# A nanobody against nascent polypeptide-associated complex protein

How does a binder grip a surface where flexible, oily methionines lie among polar side chains? This site on nascent polypeptide-associated complex protein spreads that mixture over helices and strands, and any polar group buried there needs compensation for the water it loses. All structures and binding outcomes here come from prediction, not experiment.

Target: MFPGMGNVDPKKMQQLMKKLNMNVKGIDAEEVIIRCKDKDIRITRPEIMVTNMMGRDVYQISGQVSESSKGANEDDIKMVMEQTGKDRETVARKLEELNNDLARAIMELKEK

Starting nanobody: EVQLVESGGGLVKPGGSLRLSCAASGFVGPLAEHFWFRQAPGKEREFVSAINALGIIKYADSVKGRFTISRDNAKNSLYLQMNSLRAEDTAVYYCVTRQFRGTIGFVYWGQGTLVTVSS

Here is the predicted structure of the unmutated complex.
């Protein structure tokens, strides 16, 4: 049973939500960047809520989403060049074609 | 500014049903949390039901199996289907929305709609 909530202040609301296992907090952020192997996902003007669930923080994020493709990173290009003997341009194009699959790129470039 | 307006209250016999609606005006973000609370005469306000942005739903034990919360985000509306109503469900029912701006949680309350369950 919950007591009445006249003019509810945020602290009392947070305590009630904790009892209901609905305890959350907000984060004031300008953007969220999710760095993926083949792209970056950028979320601007984000709304972020965090809930601790079973000792782990769970993030809910909303905002304006955009994505940008990445080319293969230089370390990966160098490794494929070393493994195959091919030049940088050939390796970069193959990796782009194969969506940065290094193992497949090495295998295909070794085929003569 | 968010304003919440409840409707659908009224007089109903025990065992009957009512559907409450809550229309929101103003900006309600997609991560907002939504609640129904009620206050019986002479008693403190009490939790009835909640739904969050993930669709996770909670009910007070006294209403489980009889009440159903739902949300229509396109219409900015919250609903409470109340079945198998009992005299002890008589109360003013309040729609509540909580959303964050940065670290600050804002809580908005409607004016309430009266539900009376009587023979």
């Amino acid at each position: 049973m919950f007591p009445g909530m006249g003019n509810v202040d945020p602290k009392k609301m947070q305590q009630l939500m904790k009892k209901l296992n609905m305890n959350v907090k907000g984060i004031d952020a300008e953007e969220v960047i999710i760095r993926c192997k083949d792209k970056d996902i950028r979320i601007t003007r984000p709304e972020i809520m965090v809930t601790n669930m079973m000792g782990r923080d769970v993030y809910q994020i909303s905002g304006q989403v955009s994505e940008s493709s990445k080319g293969a990173n230089e370390d990966d290009i160098k490794m494929v060049m070393e493994q195959t003997g091919k030049d940088r341009e050939t390796v970069a194009r193959k990796l782009e074609e194969l969506n940065n699959d290094l193992a497949r790129a090495i295998m295909e470039l070794k085929e003569k | 500014e968010v304003q919440l307006v409840e409707s659908g209250g009224g007089l109903v016999k025990p065992g009957g049903s009512l559907r409450l609606s809550c229309a929101a005006s103003g900006f309600v973000g997609p991560l907002a949390e939504h609640f129904w609370f009620r206050q019986a005469p002479g008693k403190e306000r009490e939790f009835v039901s909640a739904i969050n942005a993930l669709g996770i739903i909670k009910y007070a034990d006294s209403v489980k199996g009889r009440f159903t919360i739902s949300r229509d985000n396109a219409k900015n509306s919250l609903y409470l289907q109340m079945n198998s109503l009992r005299a002890e469900d008589t109360a003013v029912y309040y729609c509540v929305t909580r959303q964050f701006r940065g670290t600050i949680g804002f809580v908005y309350w409607g004016q309430g709609t009266l539900v009376t369950v009587s023979s």

Numbering is sequential along each chain, not by antibody convention. Each variant is built on and compared with the current lead, initially the starting nanobody.

## The helical face and neighboring strands

Problem: What do the binder replacements Phe35Leu in CDR1 and Ala53Gly in CDR2 do?

Solution: Computed binding is about unchanged. Leucine still meets target Met17, and position 53 still only grazes target Gln60.

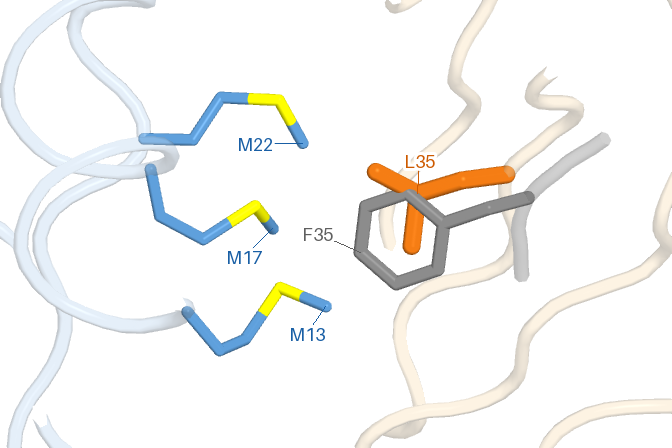
Phe35Leu, with the old side chain gray, the new one orange, and target Met13, Met17 and Met22 blue. Here and below, any dashes link polar atoms that lie close in one sampled model; the description keeps to bonds found in a majority of the models.

Problem: What if two glycines gain side chains, through Gly29Met in CDR1 and Gly105Val in CDR3?

Solution: The prediction is roughly level. Met29 rests against target Glu47, which gains a hydrogen bond to the binder's Leu31 backbone, while Val105 finds no lasting partner. Added contacts need not bring an advantage.

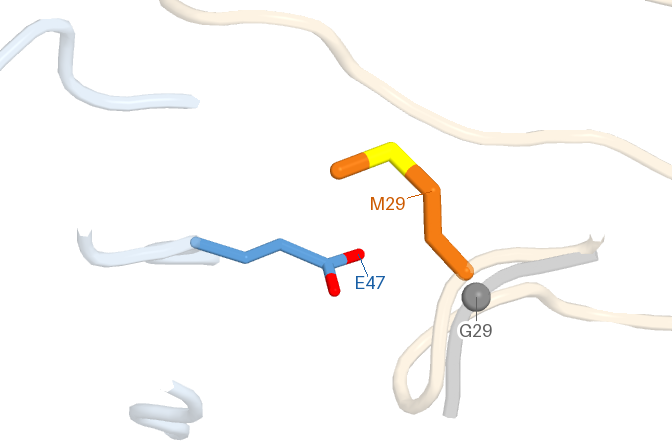
Gly29Met beside target Glu47.

Problem: How do Arg98Gln and Gly105Met, both in CDR3, fare?

Solution: Expected affinity hardly moves. Arg98 lies against target Met17, whereas Gln98 only brushes it and Met105 skims target Val24. The arginine may contribute little.

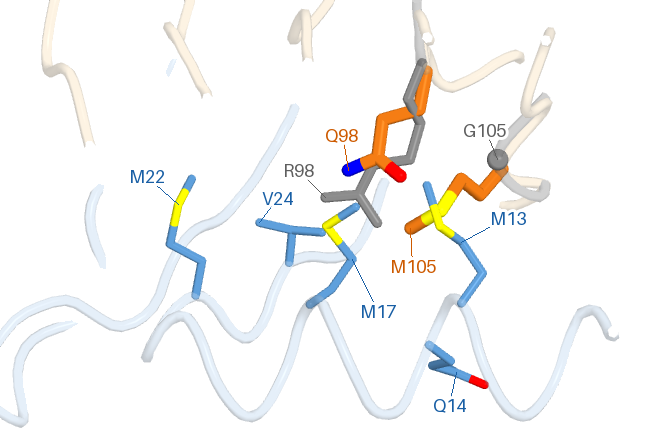
Arg98Gln and Gly105Met near target Met17 and Val24.

Problem: What about Gly29Ser with Arg98Phe?

Solution: This variant comes out ahead in the prediction and becomes the current lead. Ser29 hydrogen-bonds to target Glu47, which glycine hardly reached. Phe98 extends beyond target Met17 to Met13 and Gln14, plausibly because a flat nonpolar ring suits pliable methionines. Either replacement could supply the gain.

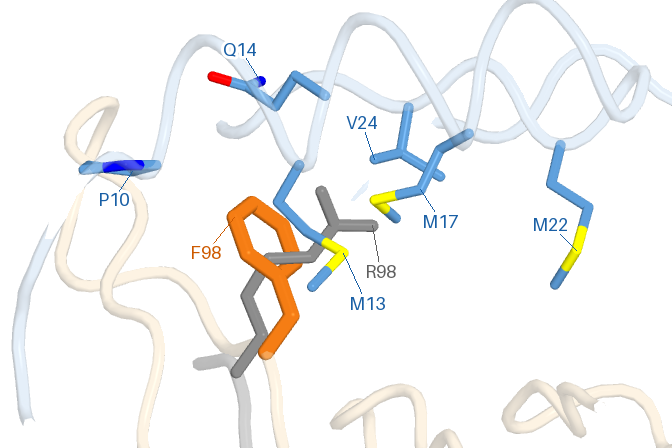
Arg98Phe with target Met13, Gln14 and Met17.

Problem: How do the target's strands receive Ser29Tyr and Ala53His?

Solution: Computed binding goes down sharply. Tyr29 touches target Glu47 but loses serine's hydrogen bond. His53 reaches further than alanine, meeting target Met49 and hydrogen-bonding to Gln60, while binder Ile56 loses target Met53. The larger rings may crowd this surface.

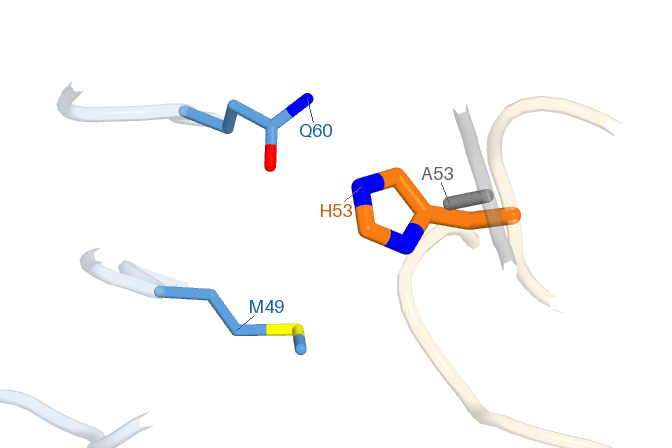
Ala53His beside target Met49 and Gln60.

## Where the CDRs meet helix and loops

Problem: What follows from Glu33Asp in CDR1 and Val107Ile in CDR3?

Solution: The pair is predicted to impair binding. Position 33 leaves target Met17 and Met49 for Met22 and a hydrogen bond to Asn23. Ile107 keeps valine's target partners, Pro10 and Met13, and adds Val8 and Asp9. The losses may outweigh these additions.

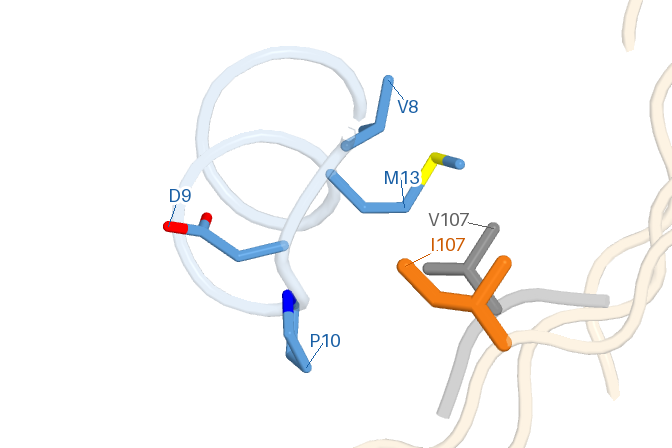
Val107Ile with target Val8, Asp9, Pro10 and Met13.

Problem: And Glu33Gln with Val107Asp?

Solution: This is about a tie in the prediction. Gln33 shifts to target Val24, while Asp107 gives up target Met13 but hydrogen-bonds to Asn7, perhaps in compensation.

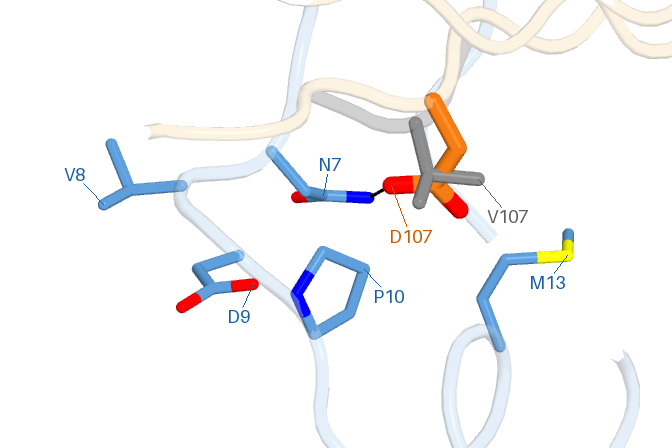
Val107Asp near target Asn7, Pro10 and Met13.

Problem: What happens with Ile56Met in CDR2 and Phe100Gln in CDR3?

Solution: They are expected to reduce affinity. Met56 keeps target Met53 and adds Met22. However, Phe100 covers target Val24, Lys25, Gly26 and Met49, which glutamine merely grazes, so losing the ring is the likelier cause.

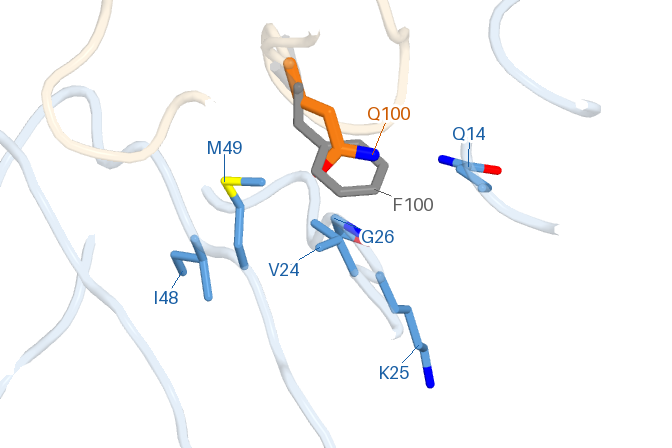
Phe100Gln with target Val24, Lys25, Gly26 and Met49.

Problem: How do Glu33Val and the CDR2 replacement Asn52Leu compare?

Solution: Computed binding goes up, and both enter the current lead. Their target partners stay the same: Met17 and Met49 for position 33, Met22 for position 52. Nonpolar side chains probably cost less to bury among methionines.

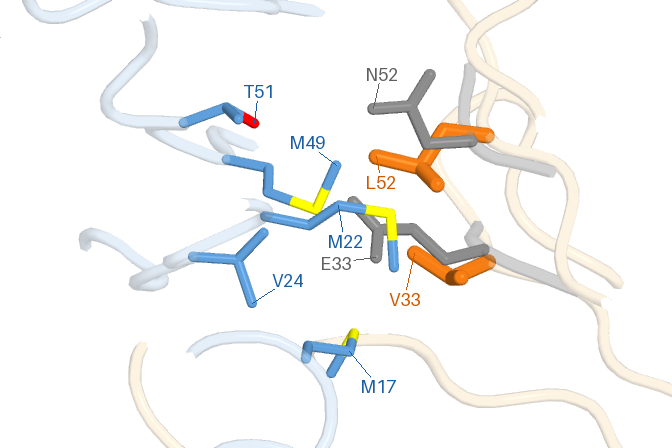
Glu33Val and Asn52Leu among target Met17, Met22 and Met49.

## Polar neighbors and the CDR3 flanks

Problem: What do two new charges do, Leu54Arg in CDR2 and Gly105Glu?

Solution: The variant falls behind in the prediction. Arg54 loosens leucine's contact with target Gln60. Glu105 engages target Pro10 and Gln14, where glycine only skimmed Pro10, and binder Phe100 loses Gln14, possibly through competition.

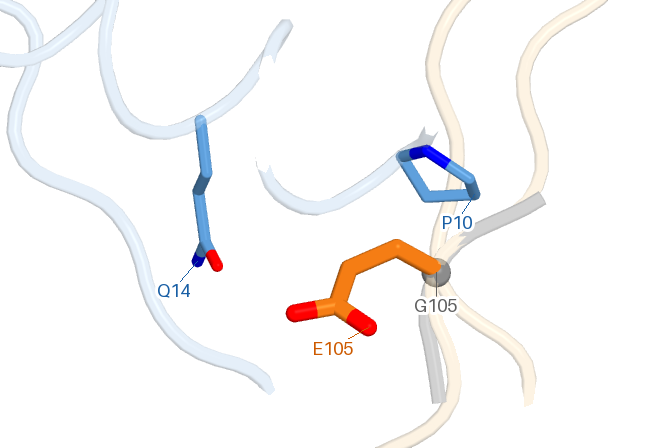
Gly105Glu beside target Pro10 and Gln14.

Problem: Suppose Ser29Arg accompanies Phe100Gln?

Solution: Predicted affinity drops. Despite its opposite charge, Arg29 simply leans on target Glu47 without serine's hydrogen bond. Gln100 again makes only glancing contact with the ring's former patch.

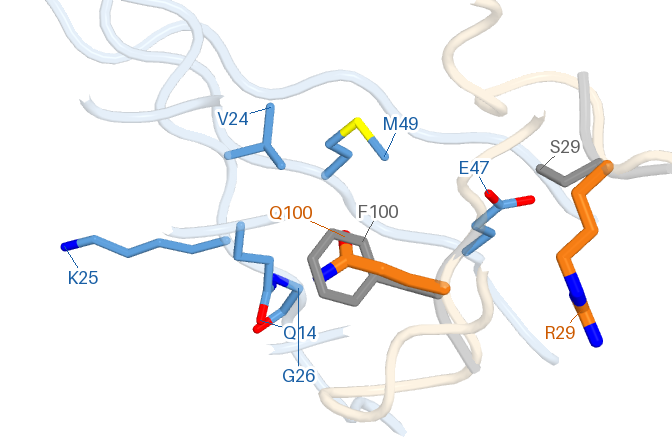
Phe100Gln and Ser29Arg with target Val24, Glu47 and Met49.

Problem: Where do Thr103Ile and Val107Met, both in CDR3, leave the design?

Solution: It comes out behind in the prediction, with a shifted pose. Position 103 slackens its hold on target Ile27, and position 107 trades target Pro10 and Met13 for Val8 and Leu16. Binder Phe35 and Phe37 also lose Met13, suggesting a disturbed helical contact.

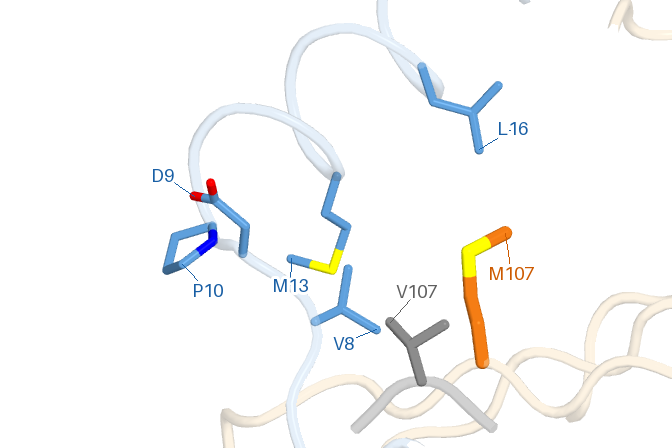
Val107Met with target Val8, Pro10, Met13 and Leu16.

Problem: What about Pro30Asn in CDR1 with Leu54Ser?

Solution: Computed binding holds roughly steady. Position 30 stays at the fringe of target Glu47 and Ser62. Ser54 largely releases target Gln60, suggesting that leucine's contact is dispensable.

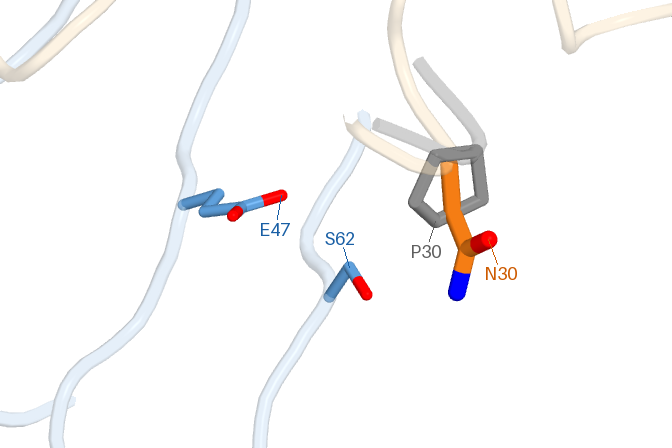
Pro30Asn near target Glu47 and Ser62.

Problem: How does Leu54Tyr fare alongside Val107Lys?

Solution: This pair is predicted to impair binding severely. Tyr54 retains target Gln60, while Lys107 keeps target Met13 but loses Pro10. Those contacts scarcely explain so large a fall, though repulsion from target Lys12 might contribute.

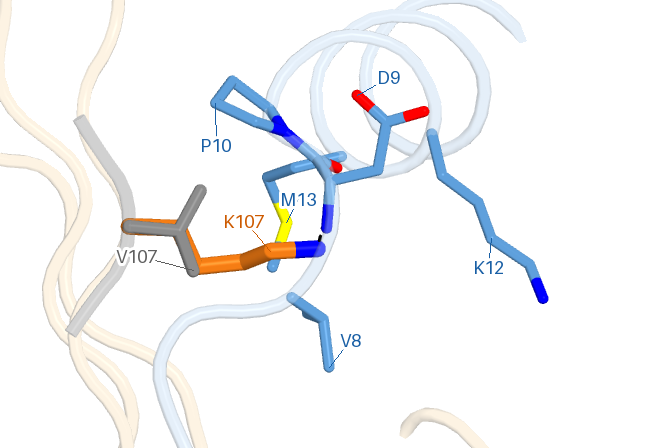
Val107Lys near target Pro10, Lys12 and Met13.

## Around the central methionines

Problem: What results from Leu31Phe in CDR1 with Phe98Ser?

Solution: Computed binding goes down. Phe31 keeps most of leucine's strand contacts. Phe98 spans target Pro10, Met13, Gln14 and Met17, but serine hardly reaches even Met17, and binder Val33 loses both its methionine partners. Uncovering the helix is the probable cost.

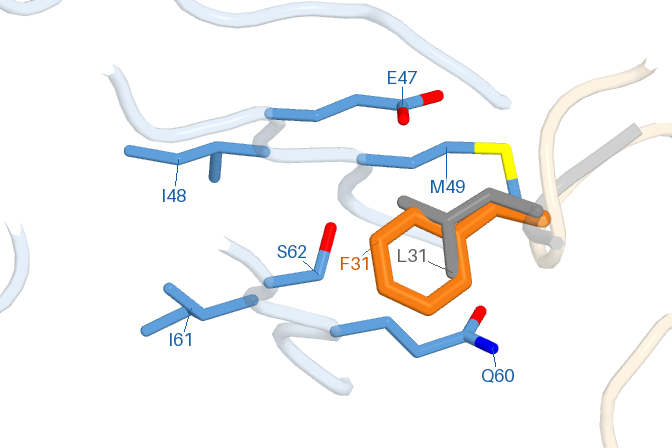
Leu31Phe with target Glu47, Met49, Gln60, Ile61 and Ser62.

Problem: And Phe98Trp with Gly105Ala?

Solution: These replacements are expected to reduce affinity. Trp98 exchanges target Pro10 for Val24, while Ala105 settles against Pro10. Binder Phe100 loses target Gln14, and binder Thr103 loses target Ile27, so the added bulk may displace CDR3.

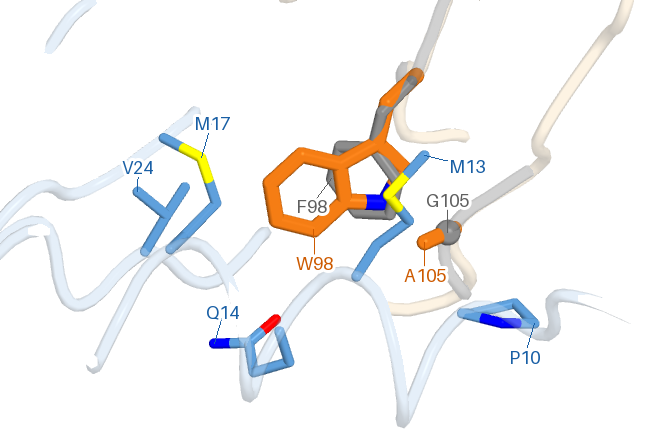
Phe98Trp and Gly105Ala with target Pro10, Met13, Met17 and Val24.

Problem: What do Ala50Met and Leu52Asn do in CDR2?

Solution: They are predicted to improve binding, and both are kept. Met50 nestles against target Met22, which alanine scarcely reached. Asn52 preserves leucine's contact there, and binder Ile56 joins in. Fuller enclosure of Met22 is a plausible reason.

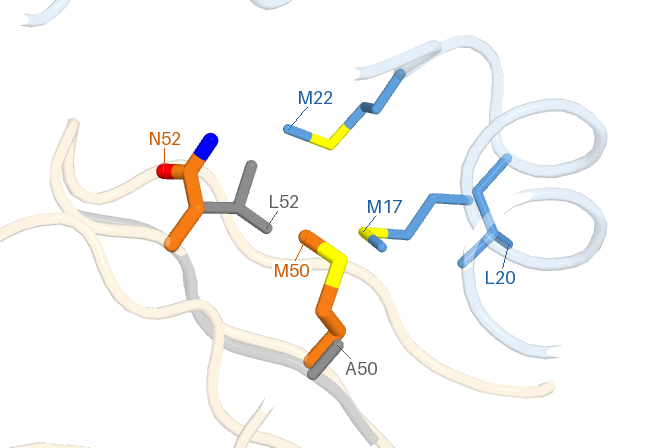
Ala50Met and Leu52Asn beside target Met17, Leu20 and Met22.

## The whole interface

The best design overall carries Gly29Ser, Glu33Val, Ala50Met and Arg98Phe, with position 52 back at asparagine. It comes out far ahead of the start in the prediction, and its interface is modelled with confidence.

Final nanobody: EVQLVESGGGLVKPGGSLRLSCAASGFVSPLAVHFWFRQAPGKEREFVSMINALGIIKYADSVKGRFTISRDNAKNSLYLQMNSLRAEDTAVYYCVTFQFRGTIGFVYWGQGTLVTVSS

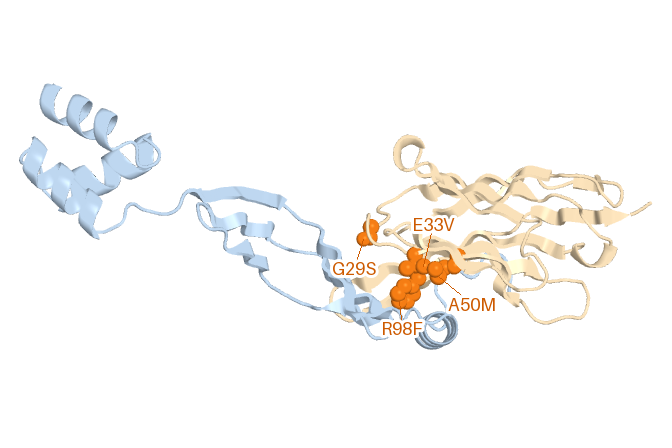
The final complex, target pale blue and binder pale orange, with side chains that differ from the start as orange spheres.

The predictions favor fitted nonpolar cover for the target's methionines. Binder Phe98 and Phe35 cover target Met13 and Met17, compact Val33 bridges target Met17 and Met49, and flexible Met50 reaches target Met22. On the strands, they favor binder Phe100's ring over target Val24 to Gly26, aliphatic Leu31 against target Gln60 to Ser62, and a small hydrogen-bond donor, Ser29, facing target Glu47.

Because replacements come in pairs, individual preferences remain inferences. On the binder, the predictions argue against bulky substitutes for Ser29, serine or tryptophan at 98, glutamine at 100, and isoleucine, methionine or lysine in place of Val107.